Designing an antibody Fv against an AlpA family transcriptional regulator

This site asks a binder to cover a tryptophan and small nonpolar residues while accommodating arginines, an aspartate and backbone polar groups right beside them. Burying nonpolar surface is generally favorable, but burying a charge without a partner is costly. The target is an AlpA family transcriptional regulator from Alphaproteobacteria.

Target sequence: MTNIDTLLNAKESAKILQISAPTFWRRVADGTIPPAVKIGNLSRWPQSEILEVIEKAKAQRNVGAH

Starting design: VH: EVQLVQSGAEVKKPGESLKISCKGSGYDFAKHYTGWVRQMPGKGLEWMGYIHLKEDLIRYSEKFKVQVTISADKSISTAYLQWSSLKASDTAMYYCARISIILDFILVIDVWGQGTLVTVSS VL: DIVMTQTPLSLSVTPGQPASISCRSSQSLLVDLGYNMFHWYLQKPGQSPQLLIYEASNRASGVPDRFSGSGSGTDFTLKISRVEAEDVGVYYCMQAFSEPQTFGQGTKVEIK

The two are predicted to dock like this:
């Protein structure tokens, strides 16, 4: 089975992150969520990059744990 | 009464360190992004990066990521831009900028500091 | 990075005449909420930049109504219906769609 990195739209990406559409776009603008790739005029986010946002948040939770 | 007041002009030599400041007043400093913009002599505006204390965010444009450090002191509502080793190519005007959020997601620079001229020459 | 291209880069205008500045983005700045992540700034001679138009068409506080912004997606226009001496300076477009934010090259407006 070839492991294909699914391209998500903004709504699908926000759903995975469980955040509102305004919050999603704010986080794209401030760089917390990586910039979209463009397919023509369409903005898409690789699913792996959206999931990485979650992994970075989990890692940050542990930074002050000593 | 919202203001950004920057530290004064600097004349430096290559290899020297420098830290310039930007004090925000009249608003909740920790709840706004504070950004830095470079303007080289006779050139346009270049985004450098920003800090947001409440969101615990510091971001750099890739061009500047290893060249400068952005920091802030919440207790005195002051942001900083710092070089460990200046180069002649760092000669420029540096503006700090308050970034507000419109409609909960649109980032806009709504207040600019007066600028800090940094001159680096041998 | 998103490239912002302004035309013209220089504009010499007779007082009282209209001026028009175009800005093109290398990709659409329209988010699916129906807003353009696009702003105009003015830098008057010897001054810091100042916000002129936000979200493509909204005048910032204190900006005269002779300034208007229009456009969507990749193509944006700033118009000055009657240029006055105080309008001299460099006009910059800026995208706020994604980090790193980027500016156009600037359009210098002078009185002829």
């Amino acid at each position: 089975m070839t492991n294909i990195d699914t391209l998500l739209n903004a709504k699908e990406s926000a759903k995975i992150l469980q955040i509102s559409a305004p919050t999603f776009w704010r986080r794209v603008a401030d760089g917390t969520i990586p910039p979209a790739v463009k397919i023509g005029n369409l903005s898409r986010w690789p699913q792996s990059e959206i999931l990485e946002v979650i992994e970075k948040a989990k890692a940050q939770r542990n930074v002050g744990a000593h | 009464e919202v203001q950004l007041v920057q530290s004064g002009a600097e004349v430096k030599k290559p290899g020297e360190s420098l830290k310039i400041s930007c004090k925000g007043s009249g608003y909740d400093f920790a709840k706004h992004y504070t950004g830095w913009v470079r303007q080289m002599p006779g050139k346009g505006l270049e985004w450098m990066g920003y800090i947001h204390l409440k969101e615990d965010l510091i971001r750099y444009s890739e061009k500047f990521k290893v060249q400068v450090t952005i920091s802030a002191d919440k207790s005195i509502s002051t942001a900083y831009l710092q070089w460990s080793s200046l180069k002649a190519s760092d000669t420029a005007m540096y503006y700090c900028a308050r970034i507000s959020i419109i409609l909960d997601f649109i980032l806009v620079i709504d207040v600019w500091g007066q600028g800090t001229l940094v001159t680096v020459s041998s | 990075d998103i490239v912002m291209t302004q035309t013209p880069l220089s504009l010499s205008v007779t007082p009282g005449q209209p001026a028009s500045i175009s800005c093109r983005s290398s990709q659409s700045l329209l988010v699916d909420l129906g807003y353009n992540m696009f702003h105009w700034y003015l830098q008057k001679p010897g001054q810091s930049p100042q916000l002129l138009i936000y979200e493509a068409s909204n005048r910032a506080s204190g900006v005269p109504d002779r300034f208007s912004g229009s456009g969507s997606g990749t193509d944006f226009t700033l118009k000055i219906s009657r240029v006055e001496a105080e309008d001299v300076g460099v006009y910059y477009c800026m995208q706020a769609f994604s980090e790193p934010q980027t500016f156009g090259q600037g359009t210098k407006v002078e009185i002829k």

All structures and outcomes here come from computation, and none is measured. Binder residues carry H: for the heavy chain or L: for the light chain, while target residues have no prefix. Numbering runs sequentially along each chain, without an antibody numbering scheme. Each mutant is made from the best design so far, called the incumbent.

1. Q: How does the mutant with L:F97L and L:S98Q fare against the starting design? A: It is predicted to fare better and becomes the incumbent. In CDR-L3, leucine keeps phenylalanine's contact with W25. Glutamine rests against P35, where the shorter serine only grazes V28, A29 and P35. L:D32 stops packing against W25 but keeps its hydrogen bond. The longer reach to P35 may help, though neither edit can be credited alone.

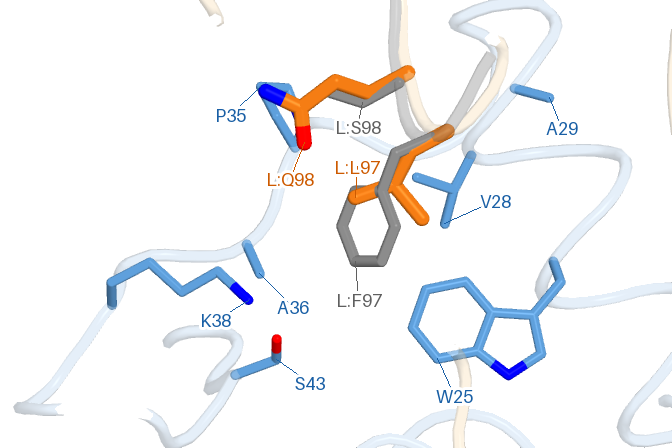
L:F97L and L:S98Q near W25, A29 and P35, with old side chains gray, new ones orange and target residues blue. The close-ups each come from a single predicted structure, whose polar contacts are dashed; a bond that most other predictions lack is treated as absent in the text.

2. Q: Will H:D56P with L:L97K let the binder engage the target more strongly? A: No, far less strongly by prediction, so the incumbent stays. H:D56 in CDR-H2 only brushes Q60, while L:L97 lies against W25. The mutant has no reliable modelled pose. A charge beside the tryptophan may be costly, or proline may distort the heavy-chain loop.

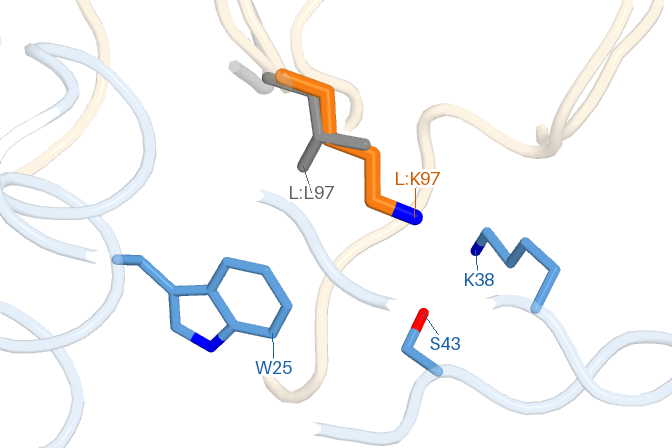
L:L97K laid onto the earlier design's pose, near W25, K38 and S43.

3. Q: Which binds more tightly, the L:Q98L mutant or the incumbent? A: The incumbent, by a large predicted margin. Glutamine touches P35, but with leucine the binder cannot be placed with confidence. Since serine and glutamine both support a modelled complex, this position may need a polar side chain despite its nonpolar neighbor.

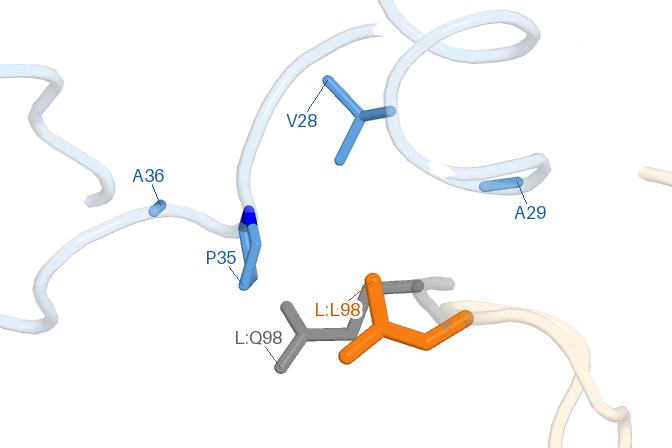
L:Q98L beside V28, A29, P35 and A36.

4. Q: Do H:Y33I and H:I101L improve recognition of the target? A: No, predicted recognition worsens sharply, and both are dropped. H:Y33 in CDR-H1 lies against D30 and hydrogen-bonds to it, while H:I101 in CDR-H3 leans on R26. The new contacts are uncertain. Isoleucine lacks tyrosine's hydroxyl, a plausible cause, but the altered branching beside R26 could also contribute.

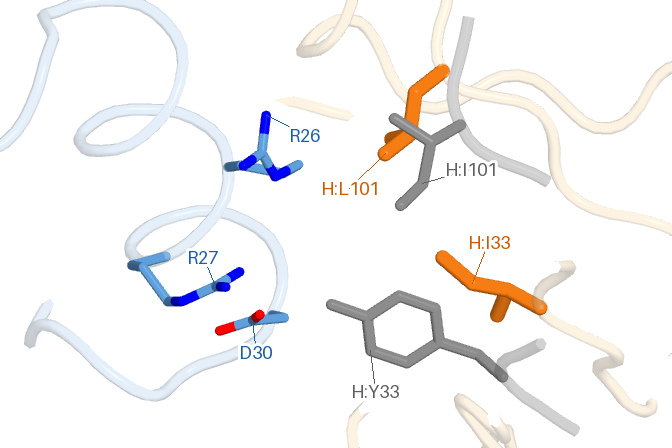
H:Y33I and H:I101L near R26, R27 and D30.

5. Q: Would ordering L:S28D with L:D32L give me a better binder than I have now? A: No, the expected binder is far worse. In the incumbent's CDR-L1, L:S28 skims K38 and L:D32 hydrogen-bonds to W25. No dependable pose emerges for the mutant. Leucine's side chain cannot accept a bond from the indole NH, which may matter, although the added charge at L:28 is not tested separately.

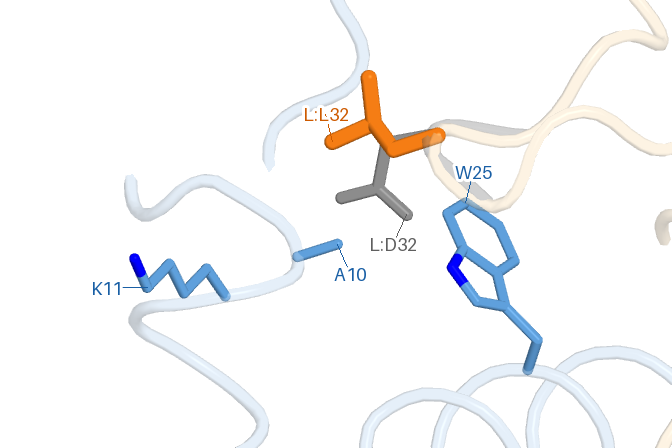
L:D32L overlaid on the earlier design's pose, with A10, K11 and W25.

6. Q: Is binding preserved, improved or reduced following H:Y50K, H:F105V and L:Q101F? A: Predicted binding improves, and all three pass into the new incumbent. In CDR-H2, lysine stays against D30 but trades tyrosine's hydrogen bond to the D30 backbone for one to the A29 backbone. In CDR-H3, valine touches P22, whereas phenylalanine also covers W25 and R26. In CDR-L3, phenylalanine packs against A29 in place of glutamine's bond to its backbone. H:D104 also regains the salt bridge with R26 seen in the starting design. A positive charge near acidic D30 may help, but this mutant cannot apportion the gain.

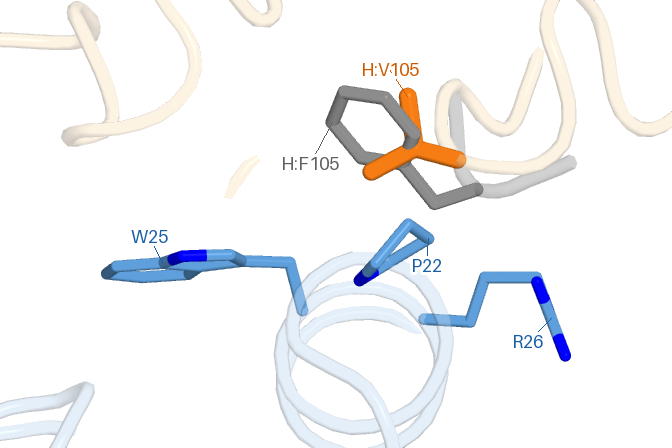
H:F105V beside P22, W25 and R26.

7. Q: How does the H:Y33M mutant fare compared with the incumbent? A: It is predicted to fare worse and is set aside. Tyrosine packs against D30 and donates a hydrogen bond, whereas methionine scarcely reaches it. A flexible nonpolar chain appears to be a poor substitute for a rigid ring that presents a hydroxyl to the aspartate.

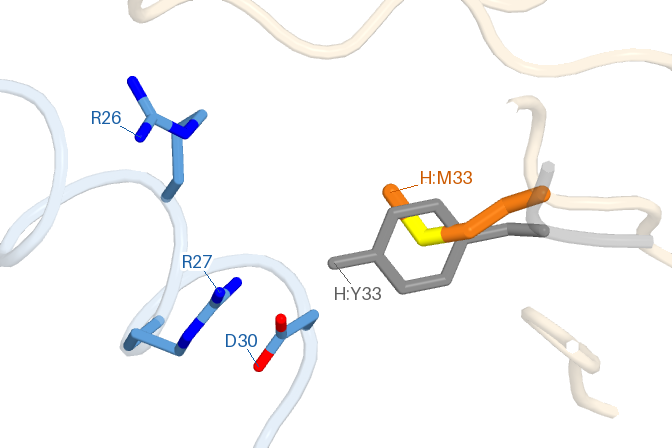
H:Y33M near R26, R27 and D30.

8. Q: Will H:L107F let the binder engage the target more strongly? A: No, modelled engagement is weaker, so leucine stays. Either side chain at this CDR-H3 position sits against R26, A29 and D30. The mutant even adds hydrogen bonds from the L:S26 backbone to K38 and from L:Q98 to the A36 backbone. The contacts do not explain the loss.

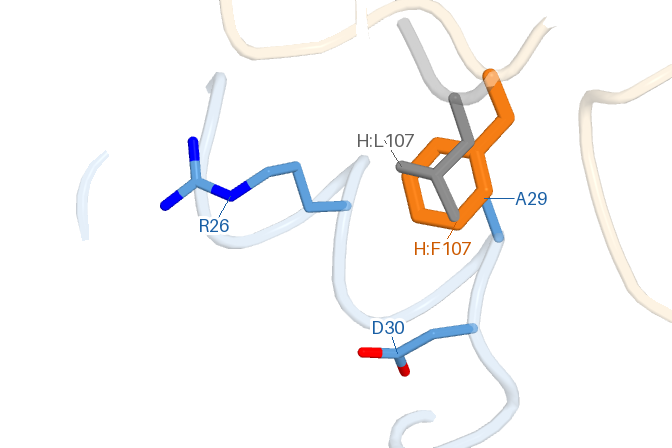
H:L107F beside R26, A29 and D30.

9. Q: Which binds more tightly, the incumbent or the mutant with H:R59N, H:I101Q and H:V105W? A: Neither, as their predicted binding is about equal, and the incumbent is kept. In CDR-H2, asparagine loses arginine's hydrogen bond to the G31 backbone and only grazes D30 and G31. Glutamine keeps isoleucine's contact with R26, and tryptophan extends valine's coverage from P22 to W25 and R26. R26 gains a hydrogen bond with H:Y33 but loses its salt bridge and backbone hydrogen bond with H:D104. The gains and losses may cancel.

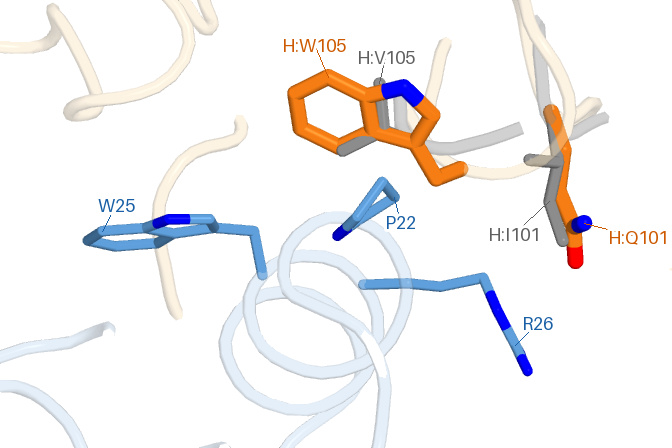
H:V105W and H:I101Q near P22, W25 and R26.

10. Q: Do H:D56P and L:L33H confer improved recognition? A: No, computed recognition is far poorer, and neither is kept. In this incumbent H:D56 hydrogen-bonds to Q60, and L:L33 in CDR-L1 nestles against A21, P22 and W25. The mutant's placement is unresolved. Polar histidine may suit that nonpolar patch poorly, but H:D56P also appears in mutant 2 and could account for both losses.

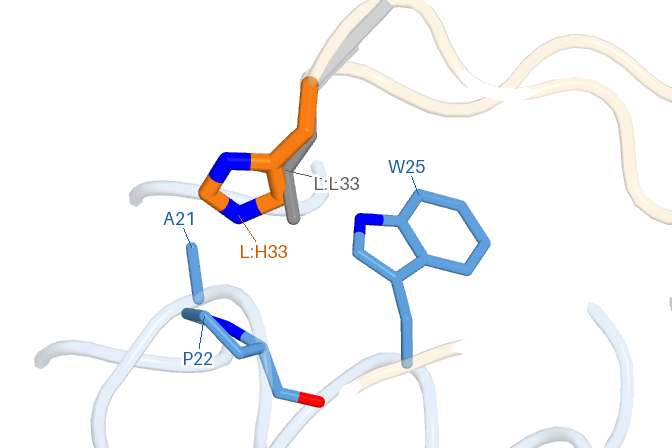
L:L33H laid onto the earlier design's pose, beside A21, P22 and W25.

11. Q: Would ordering H:Y33N give me a better binder? A: No, it is predicted to be much worse. Tyrosine's hydrogen bond and packing with D30 give way to a complex too uncertain to read. Asparagine can donate hydrogen bonds but is much shorter. Together with methionine's result, this suggests that the position needs both reach and a donor.

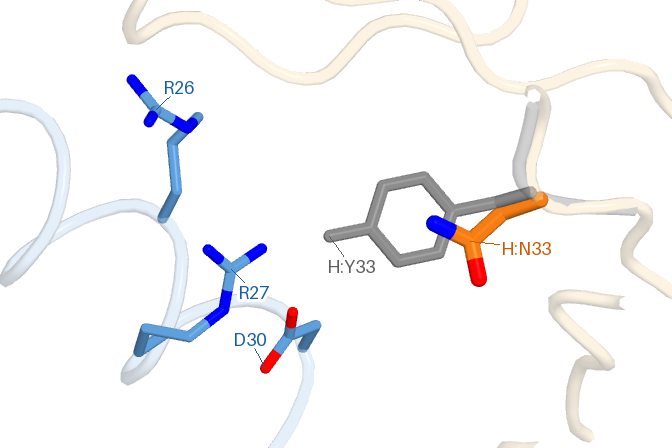
H:Y33N with R26, R27 and D30.

12. Q: Is binding preserved, improved or reduced following H:L57N, H:V105I and H:L107W? A: Predicted binding is greatly reduced, and the incumbent stands. Before the edits, H:L57 in CDR-H2 touches D30, H:V105 touches P22, and H:L107 spans R26, A29 and D30. Afterward there is no trustworthy pose. An overly bulky tryptophan at H:107 would fit the loss with phenylalanine, though the other edits may share the blame.

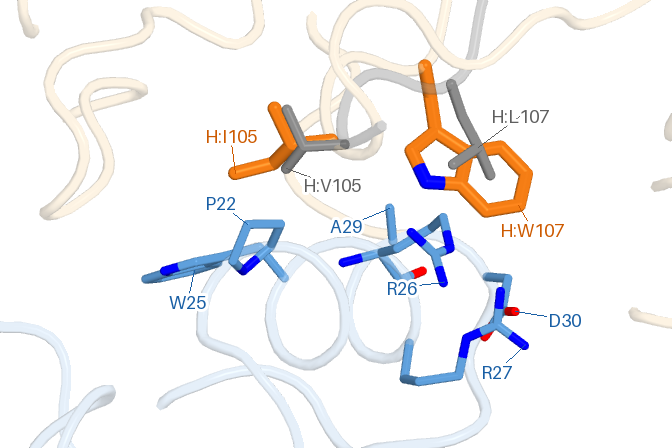
H:L107W and H:V105I near P22, W25, R26, A29 and D30.

13. Q: How does the mutant with L:D32F and L:F101L compare with the incumbent? A: It fares far worse in prediction and is discarded. L:D32 hydrogen-bonds to W25 and L:F101 rests on A29, but their replacements cannot be located reliably. As in mutant 5, a nonpolar side chain replaces the aspartate. That hints that its bond matters, although neither mutant isolates it.

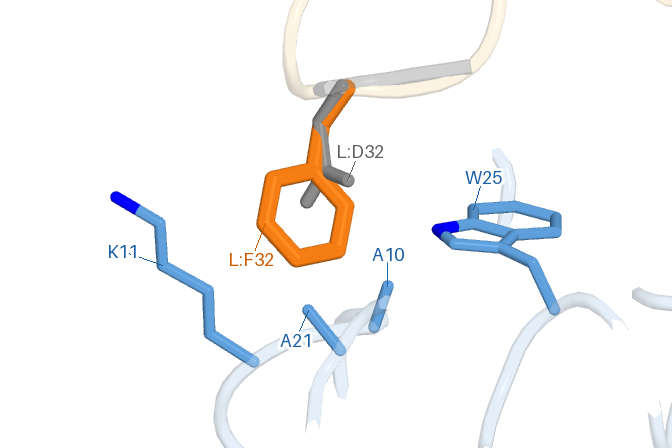
L:D32F overlaid on the earlier design's pose, near A10, K11, A21 and W25.

14. Q: Will H:K50Y with H:V105F let the binder engage more strongly? A: No, predicted engagement is far weaker, so lysine and valine stay. H:K50 bonds to the A29 backbone and touches D30, while H:V105 meets P22. Restoring the starting residues yields no convincing pose. What remains is mutant 1 plus L:Q101F, so that edit alone does not produce the gain in mutant 6.

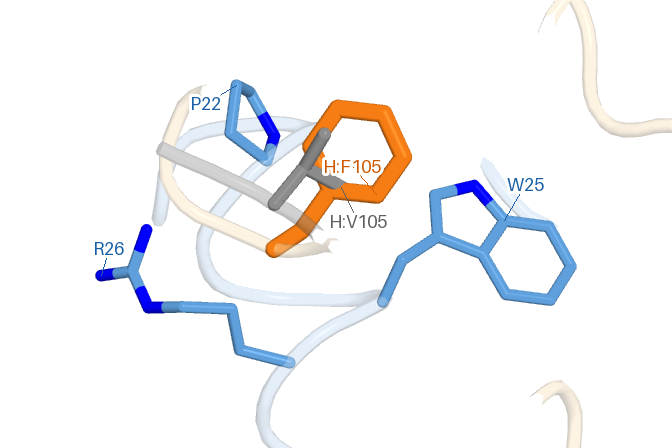
H:V105F laid onto the earlier design's pose, with P22, W25 and R26.

15. Q: Which binds more tightly, the mutant with H:Y33A, H:D56N and H:L107D, or the incumbent? A: The incumbent, by a wide computed margin. There H:Y33 bonds to D30, H:D56 bonds to Q60, and H:L107 covers R26, A29 and D30. The mutant's contacts cannot be assigned. Alanine removes a partner for D30 while aspartate may bring a like charge beside it, and either could hurt. The effect of H:D56N is unknown.

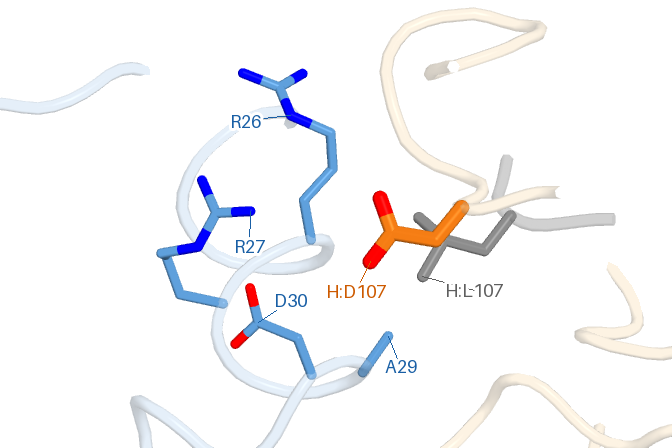
H:L107D near R26, R27, A29 and D30.

16. Q: Does L:F101Q confer improved recognition? A: Yes, predicted recognition improves, and this mutant becomes the incumbent. Glutamine replaces phenylalanine's packing against A29 with a hydrogen bond to its backbone, and L:E99 gains contact with D30. H:K50 still touches D30 but no longer bonds to A29. The backbone here seems to suit an amide better than a ring. This mutant differs from mutant 1 only by H:Y50K and H:F105V, so that pair earns joint credit for the gain between them.

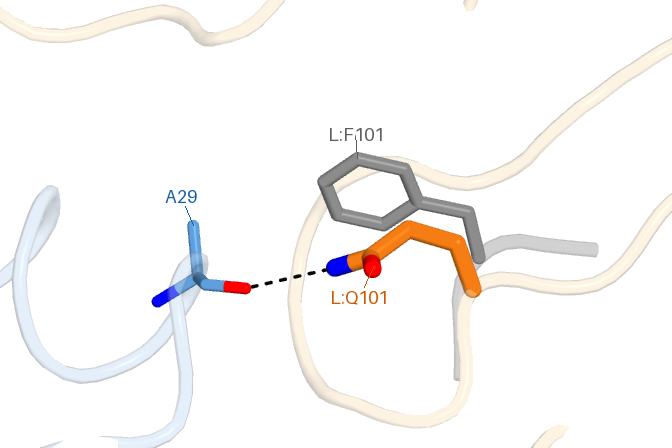
L:F101Q beside A29.

17. Q: Would ordering H:Y33R, H:E55D and H:L57R give me a better binder? A: No, a worse one is expected, and the incumbent stays. H:R33 keeps the packing against D30 and replaces tyrosine's hydrogen bond with a salt bridge, but sits near R26. In CDR-H2, H:D55 preserves glutamate's salt bridge with R27. H:R57 trades leucine's D30 contact for a hydrogen bond to T32 and approaches R27. H:R59 gains a bond to the D30 backbone, while H:L107 loses contact with D30. Repulsion from the target's arginines may outweigh the new bonds.

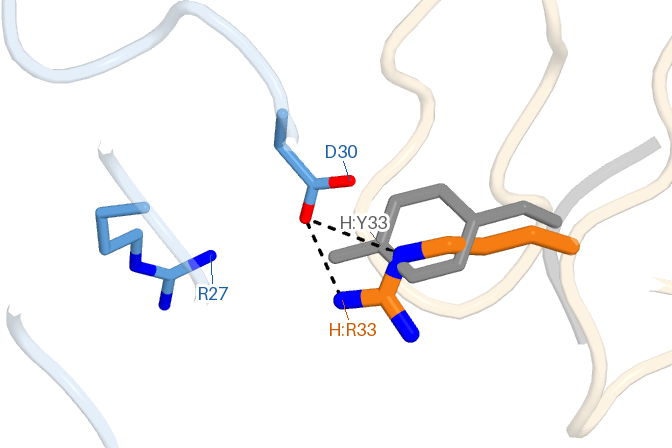
H:Y33R near R27 and D30.

The best design overall is mutant 16, which carries H:Y50K, H:F105V, L:F97L and L:S98Q. It is predicted to bind far better than the start, and its interface is modelled with confidence.

Final design: VH: EVQLVQSGAEVKKPGESLKISCKGSGYDFAKHYTGWVRQMPGKGLEWMGKIHLKEDLIRYSEKFKVQVTISADKSISTAYLQWSSLKASDTAMYYCARISIILDVILVIDVWGQGTLVTVSS VL: DIVMTQTPLSLSVTPGQPASISCRSSQSLLVDLGYNMFHWYLQKPGQSPQLLIYEASNRASGVPDRFSGSGSGTDFTLKISRVEAEDVGVYYCMQALQEPQTFGQGTKVEIK

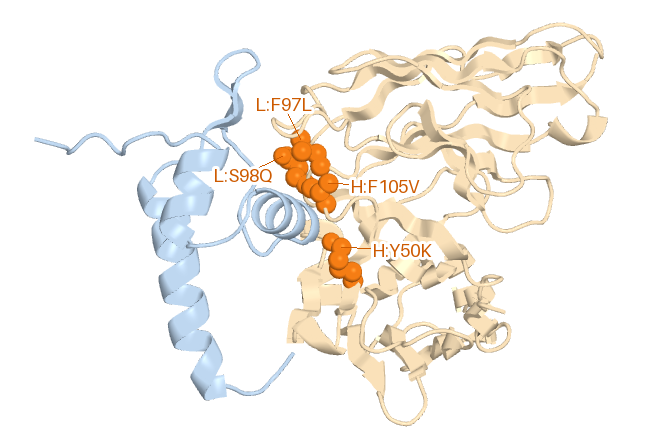
The whole final complex, with the target pale blue, the binder pale orange and side chains that differ from the start as orange spheres.

Around D30 and A29, the predictions favor well-placed hydrogen-bond donors and moderate bulk: tyrosine at H:33, glutamine at L:101 and leucine at H:107, each supported by single edits. They also favor lysine at H:50 together with valine at H:105, although tryptophan at H:105 is tolerated in one combination. H:E55 and H:D104 supply acidic partners for R27 and R26, and H:R59 bonds to the G31 backbone.

Around W25, the favored design places nonpolar L:V31, L:L33 and L:L97 against the tryptophan, with L:D32 as a hydrogen-bond acceptor, though none of these is tested alone. Beside P35, the predictions strongly prefer glutamine to leucine at L:98.

The predictions argue against replacing H:Y33 or putting aromatic rings at H:107 or L:101. More tentatively, because the edits come in groups, they disfavor proline at H:56, nonpolar residues at L:32, polar replacements for the leucines beside W25, and added arginines close to R26 and R27.